# Point mutations in an antibody Fv against a (2Fe-2S) ferredoxin domain-containing protein

The target is a (2Fe-2S) ferredoxin domain-containing protein from Eubacteriales.

Target sequence: MEISVCVGSSCFLRGAPQVLEALQREIASHRLEQKVILKGSFCLNSCTRGVTVVLDQQVFTGVLPEAVPELFLSHVLAKLALQ

Starting antibody Fv, heavy and light variable domains: VH: EVQLVQSGAEVKKPGASVKVSCKASGYTITDHDMYWVRQAPGQGLEWIGEIDPEDGETNFNEKFKSRATLTVDTSTSTAYLELSSLRSEDTAVYYCARGKTLDYWGQGTLVTVSS VL: DIQMTQSPSSLSASVGDRVTITCKASQNINKYLAWFQQKPGKAPKGLIYSAWLLMSGVPSRFSGSGSGTDFTLTISSLQPEDFATYYCQQFSSDSLTFGQGTKVEIK

The two are predicted to dock like this:
């Protein structure tokens, strides 16, 4: 599973580094380093809506660091369990 | 398909000025700051300055502050660097790049200053 | 201004070699460091963001590590297309600064 995080300038100001750290913590705490890969990408044409994260081809905008654990549970762990 | 397309190469004499354009497409120019970086032949990258296209606020490398002017025309989605009092040491490729992370780069504009 | 010092200034290596390039900041920049690759006649291309995050489309043989003042770019198995100059860039402060570059030549 690949997770892409927008690292463009607008997403940087809205917390991309903190979202990245939160995603790393979730991957490490669930020991998924070999199943989940983080990549950087540039947002779609407008990054004014906050941090954009792509989880298994689904796009999530406005992602805050504190929302990452729930997003990971519902869209990463749940999908890996169904495999 | 974000693109930054710069104006063509320039040849200038010492003491002249040059104005390099950078036309943005594929995004709204006011959404991201514009950075300017140069590279002298065989040398490394050197930051010149940045402009916030929304309000025109600028920040410069101290080395260029007295000679560089950054502007944006939002109606044409075009950023400009003007460098005055040119010297042979200003011979370089000049790049525009988007945002603090420099995520997209223009193709570069060679400015040659010869006496 | 935050000075960025790269080592080495140049290196020669064979295809398949492990290559390590270091970048040292004059003050703590946390993880706010990017690595760029530049081929002759081309604009720089971003490889690594935030010291360690591999950009999409960049081969997995590239990796980055470090935090604070000491950072490393590693190419695990050098390929002919990796002939280029590599730059680190800090974006921690309002002033951007680059390392002086490391030229990688393939023998």
């Amino acid at each position: 599973m690949e997770i892409s995080v927008c690292v463009g300038s607008s997403c940087f100001l809205r917390g991309a580094p903190q979202v990245l750290e939160a995603l790393q913590r979730e991957i490490a705490s669930h020991r998924l380093e070999q199943k989940v890969i983080l990549k950087g990408s540039f947002c779609l044409n407008s990054c004014t809506r906050g941090v954009t994260v792509v989880l298994d081809q689904q796009v999530f905008t406005g992602v805050l660091p504190e929302a990452v654990p729930e997003l990971f549970l519902s869209h990463v762990l749940a999908k890996l369990a169904l495999q | 398909e974000v693109q930054l397309v710069q104006s063509g190469a320039e040849v200038k004499k010492p003491g002249a000025s040059v104005k390099v354009s950078c036309k943005a497409s594929g995004y709204t120019i006011t959404d991201h700051d514009m950075y300017w970086v140069r590279q002298a032949p065989g040398q490394g990258l050197e930051w010149i300055g940045e402009i916030d296209p929304e309000d025109g606020e600028t920040n410069f490398n101290e080395k260029f502050k007295s000679r560089a002017t950054l502007t944006v025309d939002t109606s044409t989605s075009t950023a400009y660097l003007e460098l005055s009092s040119l010297r042979s040491e200003d011979t370089a490729v000049y790049y525009c790049a988007r945002g603090k992370t420099l995520d997209y780069w223009g193709q570069g504009t060679l400015v040659t200053v010869s006496s | 201004d935050i000075q960025m010092t790269q080592s080495p200034s140049s290196l020669s290596a064979s295809v398949g070699d492990r290559v390590t390039i270091t970048c040292k900041a004059s003050q703590n920049i946390n993880k706010y460091l990017a690595w760029f690759q530049q081929k002759p006649g081309k604009a720089p291309k971003g490889l690594i963001y935030s010291a360690w995050l591999l950009m999409s489309g960049v081969p997995s043989r590239f990796s980055g590590s470090g935090s604070g003042t000491d950072f490393t770019l590693t190419i695990s198995s050098l390929q002919p297309e990796d002939f280029a100059t590599y730059y680190c860039q800090q974006f921690s402060s309002d002033s951007l600064t680059f390392g002086q570059g490391t030229k990688v030549e393939i023998k």

Residues are numbered sequentially along each chain as shown, not by an antibody numbering scheme. All structures here are modelled, and the effect of each mutation is likewise computed, inferred from how a structure prediction rates the interface rather than from any measurement.

## Round 1: light-chain F91→W

The starting design serves as the first reference. Its light-chain F91 lies in CDR-L3 and packs against F12, an aromatic residue on a target helix. The mutation F91→W keeps an aromatic side chain at this position but makes it larger.

The change is predicted to destabilize the complex, so F91 stays in the reference. The model does not place W91 with confidence, and its new contacts cannot be read. A plausible reason is size: the space facing F12 may not accommodate the wider indole ring.

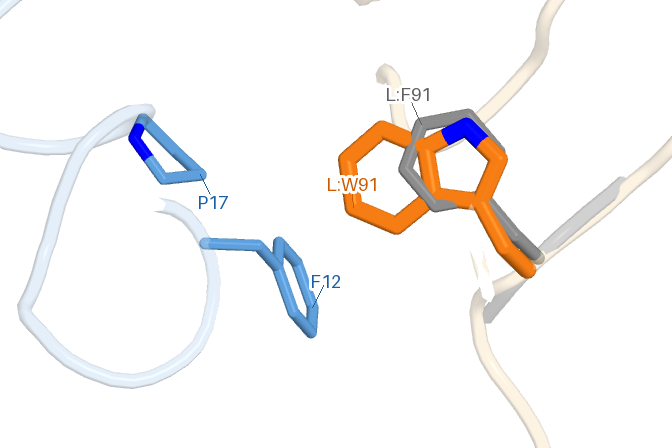
Close-up of light-chain F91→W, with the old side chain in gray, the new one in orange and target residues F12 and P17 in blue. The close-ups each come from a single predicted structure, whose polar contacts are dashed; the description keeps to bonds found in a majority of the models.

## Round 2: light-chain L53→K

Light-chain L53, in CDR-L2, touches four target residues: L20 on a helix, and L38, K39 and G40 on a strand. The mutation L53→K replaces a greasy side chain with a long, positively charged one.

Here too the complex is predicted to be destabilized, and the reference is unchanged. K53 has no reliably modelled position. The likely problem is its charge, which suits neither the apolar surface of L20 and L38 nor the neighboring target lysine, K39.

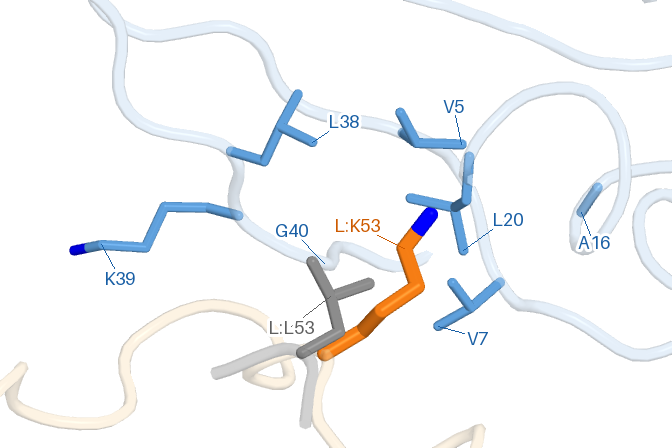
Close-up of light-chain L53→K, with the variant laid onto the earlier design's pose, near target residues V5, V7, A16, L20, L38, K39 and G40.

## Round 3: light-chain L53→Y

The same light-chain position is changed again, this time by L53→Y. The reference leucine still packs against target residues L20, L38, K39 and G40. Tyrosine would bring an aromatic ring and a hydroxyl group, without any charge.

The prediction is again one of destabilization, and L53 is retained. Y53 is not confidently positioned, so the model shows no replacement for the leucine's contacts. Tyrosine is bulkier and more polar than leucine, and either property may be poorly tolerated here.

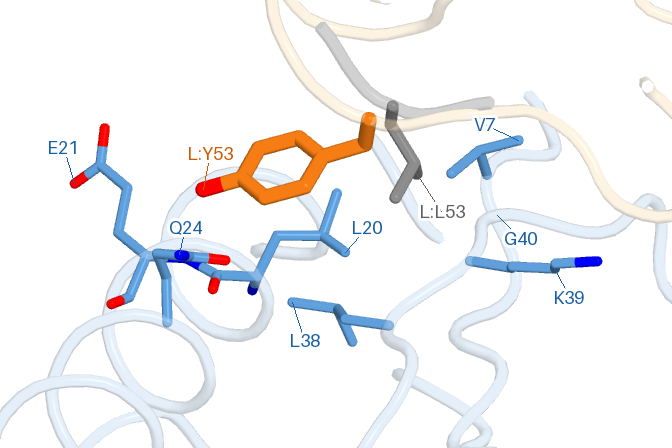
Close-up of light-chain L53→Y, with target residues V7, L20, E21, Q24, L38, K39 and G40.

## Round 4: heavy-chain D103→N

Heavy-chain D103 sits in CDR-H3 and packs against F42, in a target loop. The mutation D103→N preserves the approximate size and shape of the side chain while removing its negative charge.

Relative to the reference, the variant is predicted to destabilize the complex, and D103 remains. The pose of N103 is too uncertain to interpret. Because the two side chains are so similar in size, the lost charge is the more likely cause, although the contact with F42 does not itself show why a charge would matter.

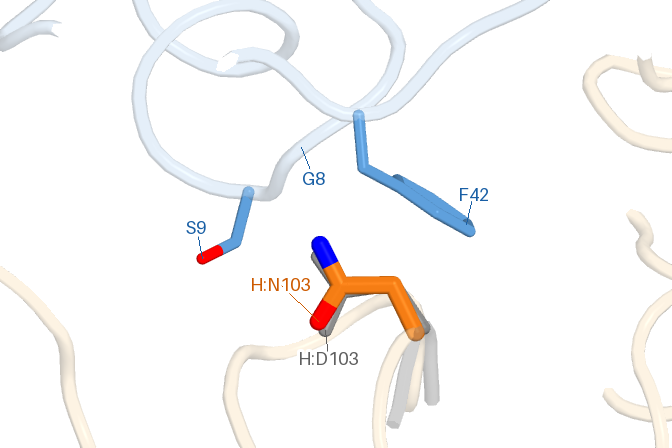
Close-up of heavy-chain D103→N, with target residues G8, S9 and F42.

## Round 5: light-chain Y49→I and W52→Y

Two light-chain mutations are made together. Y49, a framework residue, packs against V7 in a target loop and becomes isoleucine. W52, in CDR-L2, packs against L20, Q24 and L38 and becomes tyrosine.

The pair is predicted to destabilize the complex, leaving the reference as it was. Neither new side chain is placed confidently. Both mutations remove aromatic surface, which may weaken packing, but the round cannot show which of them matters more.

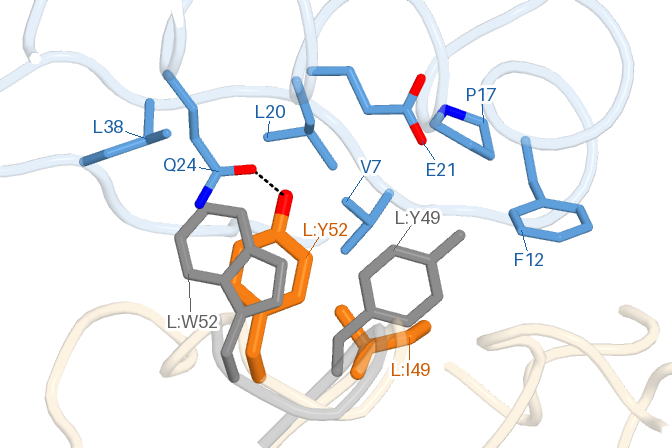
Close-up of light-chain Y49→I and W52→Y, with target residues V7, F12, P17, L20, E21, Q24 and L38.

## Round 6: light-chain L54→F and F91→Y

This round also combines two light-chain mutations. L54, in CDR-L2, pairs with target G40 through a backbone-to-backbone hydrogen bond, and L54→F enlarges its side chain. F91, in CDR-L3, packs against target F12, and F91→Y adds a hydroxyl group to its ring.

Together they are predicted to destabilize the complex, and neither is carried forward. The model gives no dependable position for F54 or Y91. Extra bulk at one or both sites may be the difficulty, but the effects cannot be separated.

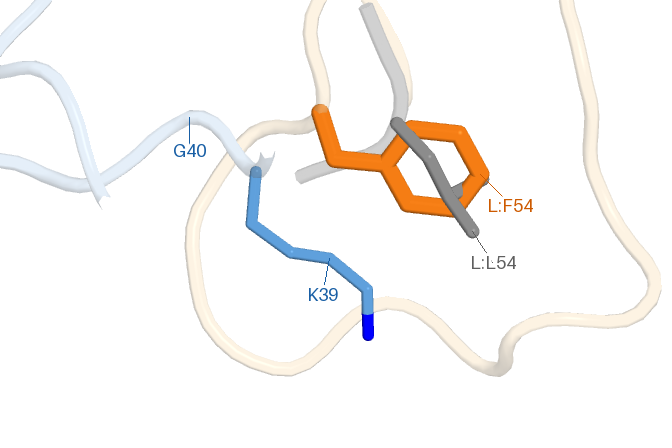
Close-up of light-chain L54→F, with the variant laid onto the earlier design's pose, near target residues K39 and G40.

## Round 7: heavy-chain D103→E

Heavy-chain D103 is revisited. In the reference it packs against target F42. The mutation D103→E keeps the negative charge and lengthens the side chain by one methylene group.

This mutation is predicted to stabilize the complex, and E103 enters the reference. The new side chain still packs against F42 and now also meets G8. It forms hydrogen bonds with both the backbone and the side chain of S9, at the target's helix. The added length probably lets the acidic group reach these partners.

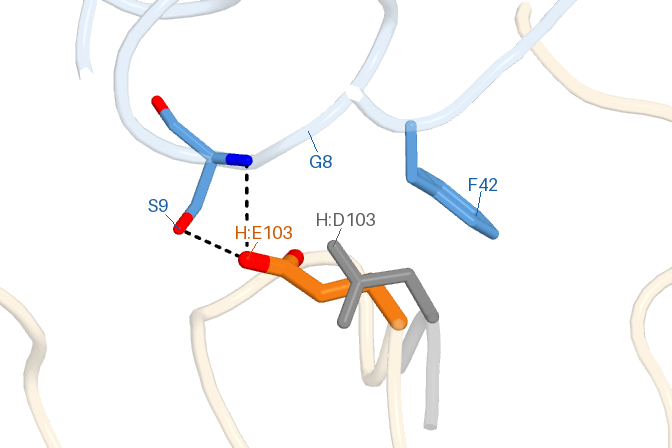
Close-up of heavy-chain D103→E, with target residues G8, S9 and F42.

## Round 8: heavy-chain G99→T

Heavy-chain G99, also in CDR-H3, only grazes target S9. The mutation G99→T gives this position a small, branched side chain with a hydroxyl group.

Compared with the reference carrying E103, the variant is predicted to destabilize the complex, so G99 is kept. T99 does gain a hydrogen bond to S9, while heavy-chain T101 packs against S9 and light-chain S50 against F12. In exchange, heavy-chain E103 loses its packing on G8 and its hydrogen bond to the S9 side chain. The added bulk may disturb the arrangement around E103, at a cost the new contacts do not repay.

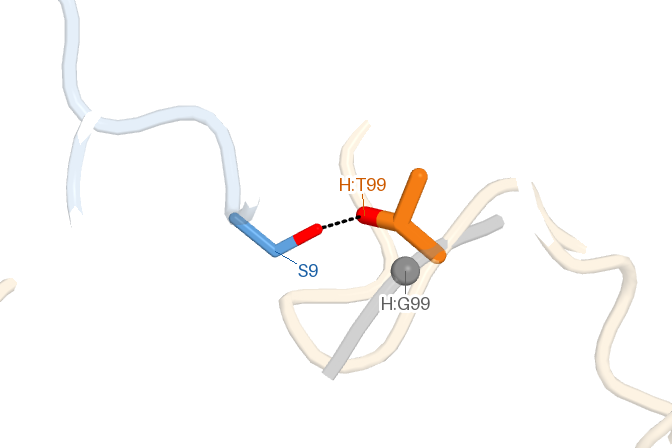
Close-up of heavy-chain G99→T, with target residue S9.

## Round 9: light-chain F91→I

Light-chain F91 still packs against target F12 in the reference. The mutation F91→I exchanges the aromatic ring for a smaller, branched aliphatic side chain.

The complex is predicted to be stabilized by this change, and I91 joins E103 in the reference. I91 packs against the same residue, F12, so the listed contact alone does not explain the gain. The smaller side chain may simply fit this space more easily while remaining apolar.

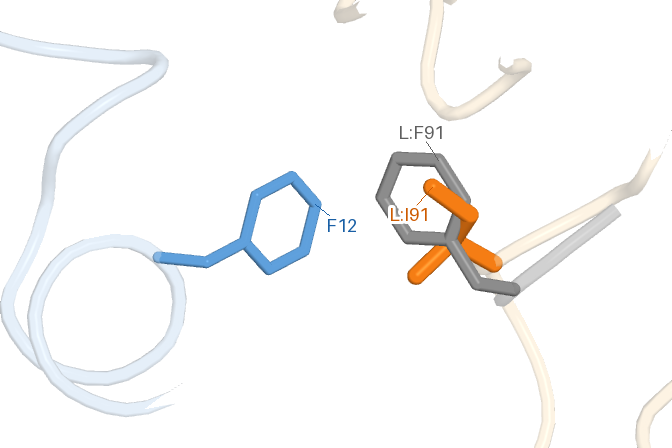
Close-up of light-chain F91→I, with target residue F12.

## Round 10: heavy-chain D33→E

Heavy-chain D33 lies in CDR-H1 and makes no steady contact with the target. The mutation D33→E lengthens the side chain and keeps its negative charge.

Its predicted effect on stability is close to nil, and the reference retains D33. E33 makes no steady target contact either. With the charge conserved and no partner gained, a neutral result is unsurprising.

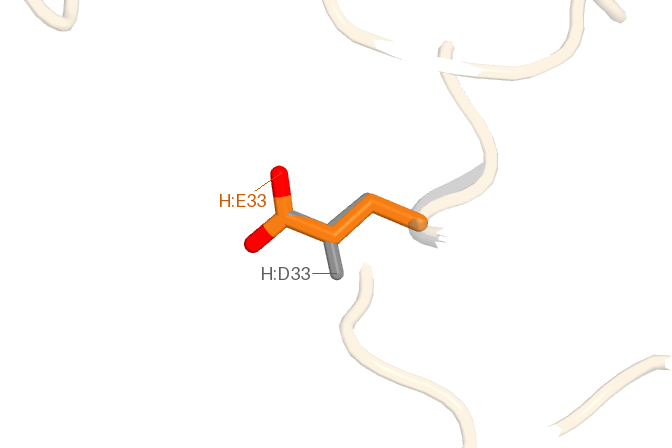
Close-up of heavy-chain D33→E, where no target residue is close enough to be drawn.

## Round 11: light-chain L54→D

In the current reference, light-chain L54 packs against target K39 and keeps its backbone-to-backbone hydrogen bond with G40. The mutation L54→D substitutes a shorter, negatively charged side chain.

The complex is predicted to be about as stable as before, and L54 stays. D54 retains the backbone bond to G40 but loses the packing on K39. An acidic group near a lysine should be electrostatically favorable, which may offset the lost packing, although no salt bridge is seen.

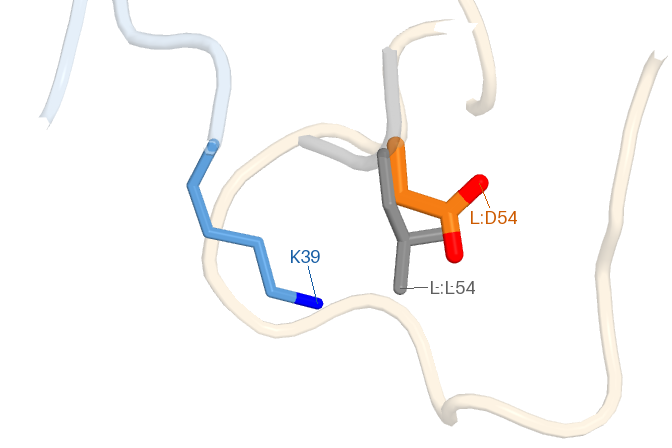
Close-up of light-chain L54→D, with target residue K39.

## Round 12: heavy-chain G99→L

Heavy-chain G99 is tested a second time. It still makes only slight contact with target S9, and G99→L introduces a sizeable apolar side chain.

A large destabilization is predicted, and the reference keeps its glycine. L99 packs against S9, but three hydrogen bonds disappear: heavy-chain H32 to S10, and heavy-chain T101 and E103 to the backbone of S9. Leucine's bulk probably displaces its surroundings, and it cannot replace the lost polar contacts.

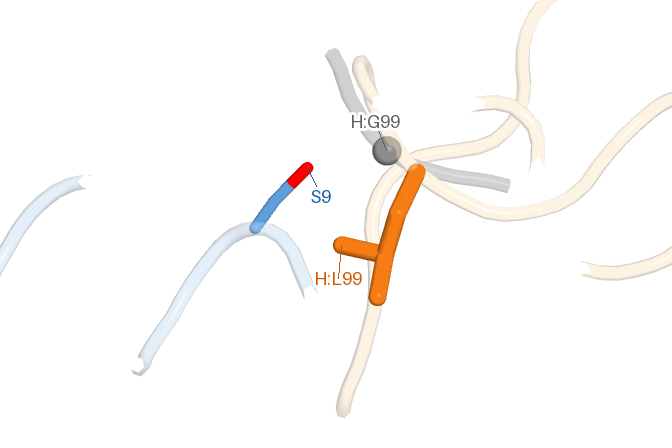
Close-up of heavy-chain G99→L, with target residue S9.

## Round 13: light-chain S50→L and S56→Q

Two CDR-L2 mutations are introduced together in the light chain. S50 lies near target residues F12, P17 and L20 with only marginal contact, and S50→L gives it a larger apolar side chain. S56 shares a backbone-to-backbone hydrogen bond with G40, and S56→Q gives it a longer polar one.

The pair is predicted to stabilize the complex, and both mutations enter the reference. L50 now packs against F12 and P17. Q56 preserves the bond to G40 and adds a hydrogen bond to E2, on a target strand. Apolar contact and longer polar reach could each contribute, but their shares are unknown.

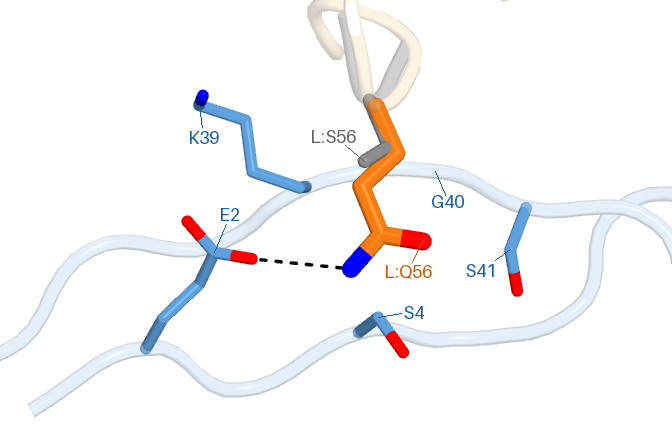
Close-up of light-chain S56→Q, with target residues E2, S4, K39, G40 and S41.

## Round 14: light-chain L54→E and I91→M

The next light-chain pair acts on the updated reference. L54 packs against target K39 and bonds to G40 through its backbone, while I91 packs against F12. L54→E introduces a negative charge, and I91→M a longer, more flexible apolar side chain.

No clear change in stability is predicted, and the reference is left alone. E54 forms a salt bridge with K39 and keeps the backbone bond to G40, while M91 still packs against F12. The salt bridge may merely compensate for the leucine's lost packing, though the pair does not reveal each mutation's share.

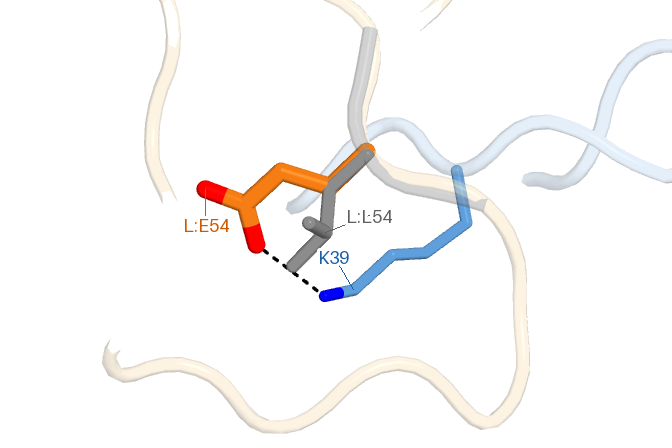
Close-up of light-chain L54→E, with target residue K39.

## Round 15: light-chain L53→G

Light-chain L53 continues to pack against target residues L20, L38, K39 and G40. The mutation L53→G removes essentially the whole side chain.

The complex is predicted to be strongly destabilized, so L53 remains in the reference. The model offers no confident pose for G53. The most direct explanation is the loss of the apolar side chain that covers L20 and L38, and glycine's added backbone flexibility may also contribute.

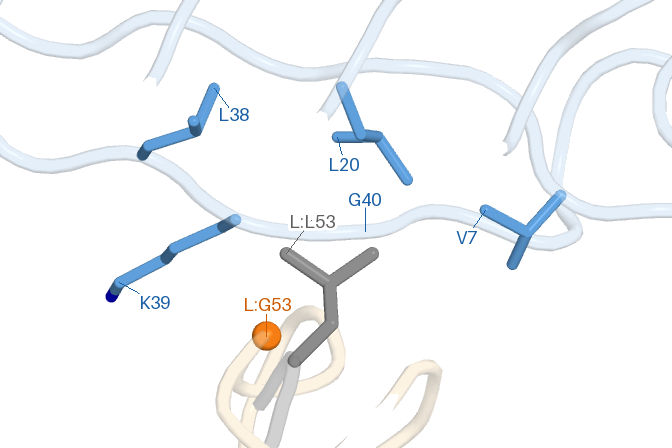
Close-up of light-chain L53→G, with target residues V7, L20, L38, K39 and G40.

## Round 16: light-chain L54→E

The mutation L54→E is now made alone. The light-chain leucine it replaces packs against target K39 and shares a backbone hydrogen bond with G40.

On its own, the mutation is predicted neither to stabilize nor to destabilize the complex appreciably, and L54 is retained. E54 again forms a salt bridge with K39 and keeps the bond to G40. Gaining an attraction between charges while giving up leucine's packing may leave little net benefit.

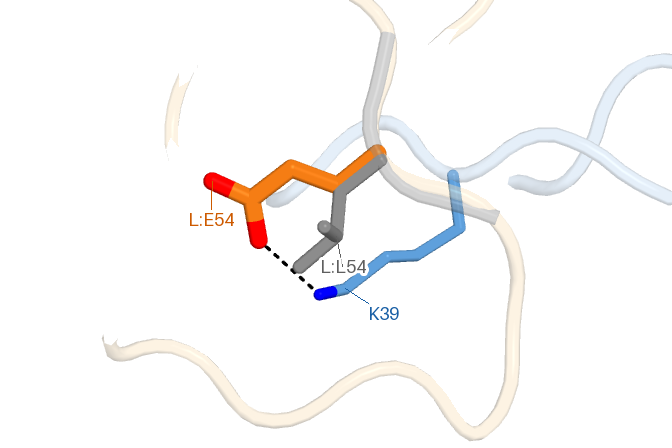
Close-up of light-chain L54→E, with target residue K39.

## Round 17: light-chain I91→M

The other half of the earlier pair is also made alone. Light-chain I91 packs against target F12, and I91→M replaces it with another apolar residue.

Stability is predicted to be essentially unchanged, and I91 stays. M91 packs against F12 as isoleucine does. The two side chains are similar in character, which probably makes them interchangeable here.

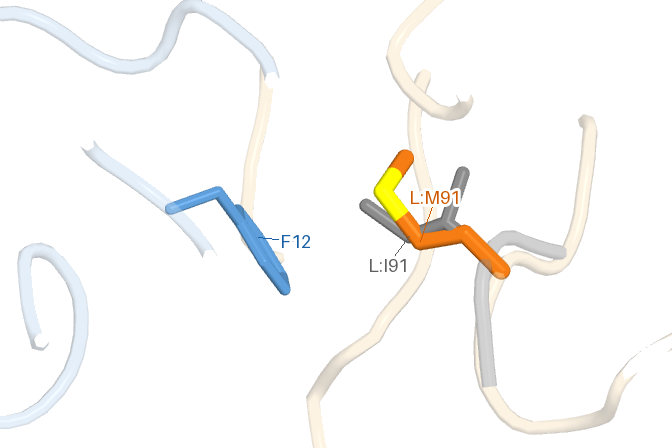
Close-up of light-chain I91→M, with target residue F12.

## The final design and what the target favors

The best design is the reference reached in round 13. It differs from the start by heavy-chain D103→E and light-chain F91→I, S50→L and S56→Q, and it is predicted to be far more stable in complex than the starting design. Confidence in its modelled interface is only moderate.

Final antibody Fv, heavy and light variable domains: VH: EVQLVQSGAEVKKPGASVKVSCKASGYTITDHDMYWVRQAPGQGLEWIGEIDPEDGETNFNEKFKSRATLTVDTSTSTAYLELSSLRSEDTAVYYCARGKTLEYWGQGTLVTVSS VL: DIQMTQSPSSLSASVGDRVTITCKASQNINKYLAWFQQKPGKAPKGLIYLAWLLMQGVPSRFSGSGSGTDFTLTISSLQPEDFATYYCQQISSDSLTFGQGTKVEIK

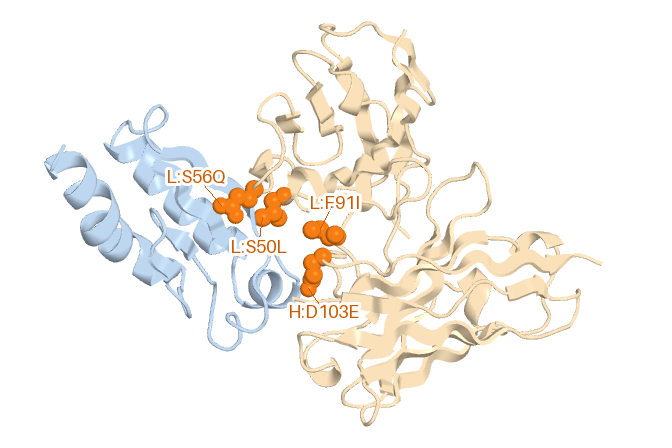
The whole final complex, with the target in pale blue, the binder in pale orange and the side chains that differ from the start as orange spheres.

The predictions favor a binder that combines an apolar light-chain surface with precise polar contacts from the heavy chain. At light-chain position 53, they favor leucine, which covers target residues L20 and L38; lysine, tyrosine and glycine are all predicted to be worse, glycine by a wide margin. At light-chain position 91, a medium-sized aliphatic residue facing F12 is favored. Isoleucine and methionine perform alike, whereas tryptophan is disfavored, as is tyrosine in the one pair that included it.

Around S9, the predictions favor an acidic side chain with the reach of glutamate at heavy-chain position 103. Aspartate is shorter and ranks lower, and neutral asparagine ranks below aspartate. Heavy-chain position 99 is best left as glycine, since both threonine and leucine cost hydrogen bonds made by neighboring residues. A new contact there is no gain if it disrupts better ones.

Other lessons are less certain. Leucine at light-chain position 50 and glutamine at 56 are favored as a pair, through contacts with F12 and P17 and with E2, but neither has been tested alone. Keeping aromatic residues at light-chain positions 49 and 52 is prudent, although only their joint replacement was examined. Light-chain position 54 tolerates leucine, aspartate or glutamate while its backbone bond to G40 persists, so a salt bridge with K39 is possible but brings no predicted advantage. Heavy-chain position 33, which does not touch the target, offers little to gain from the one conservative change tried.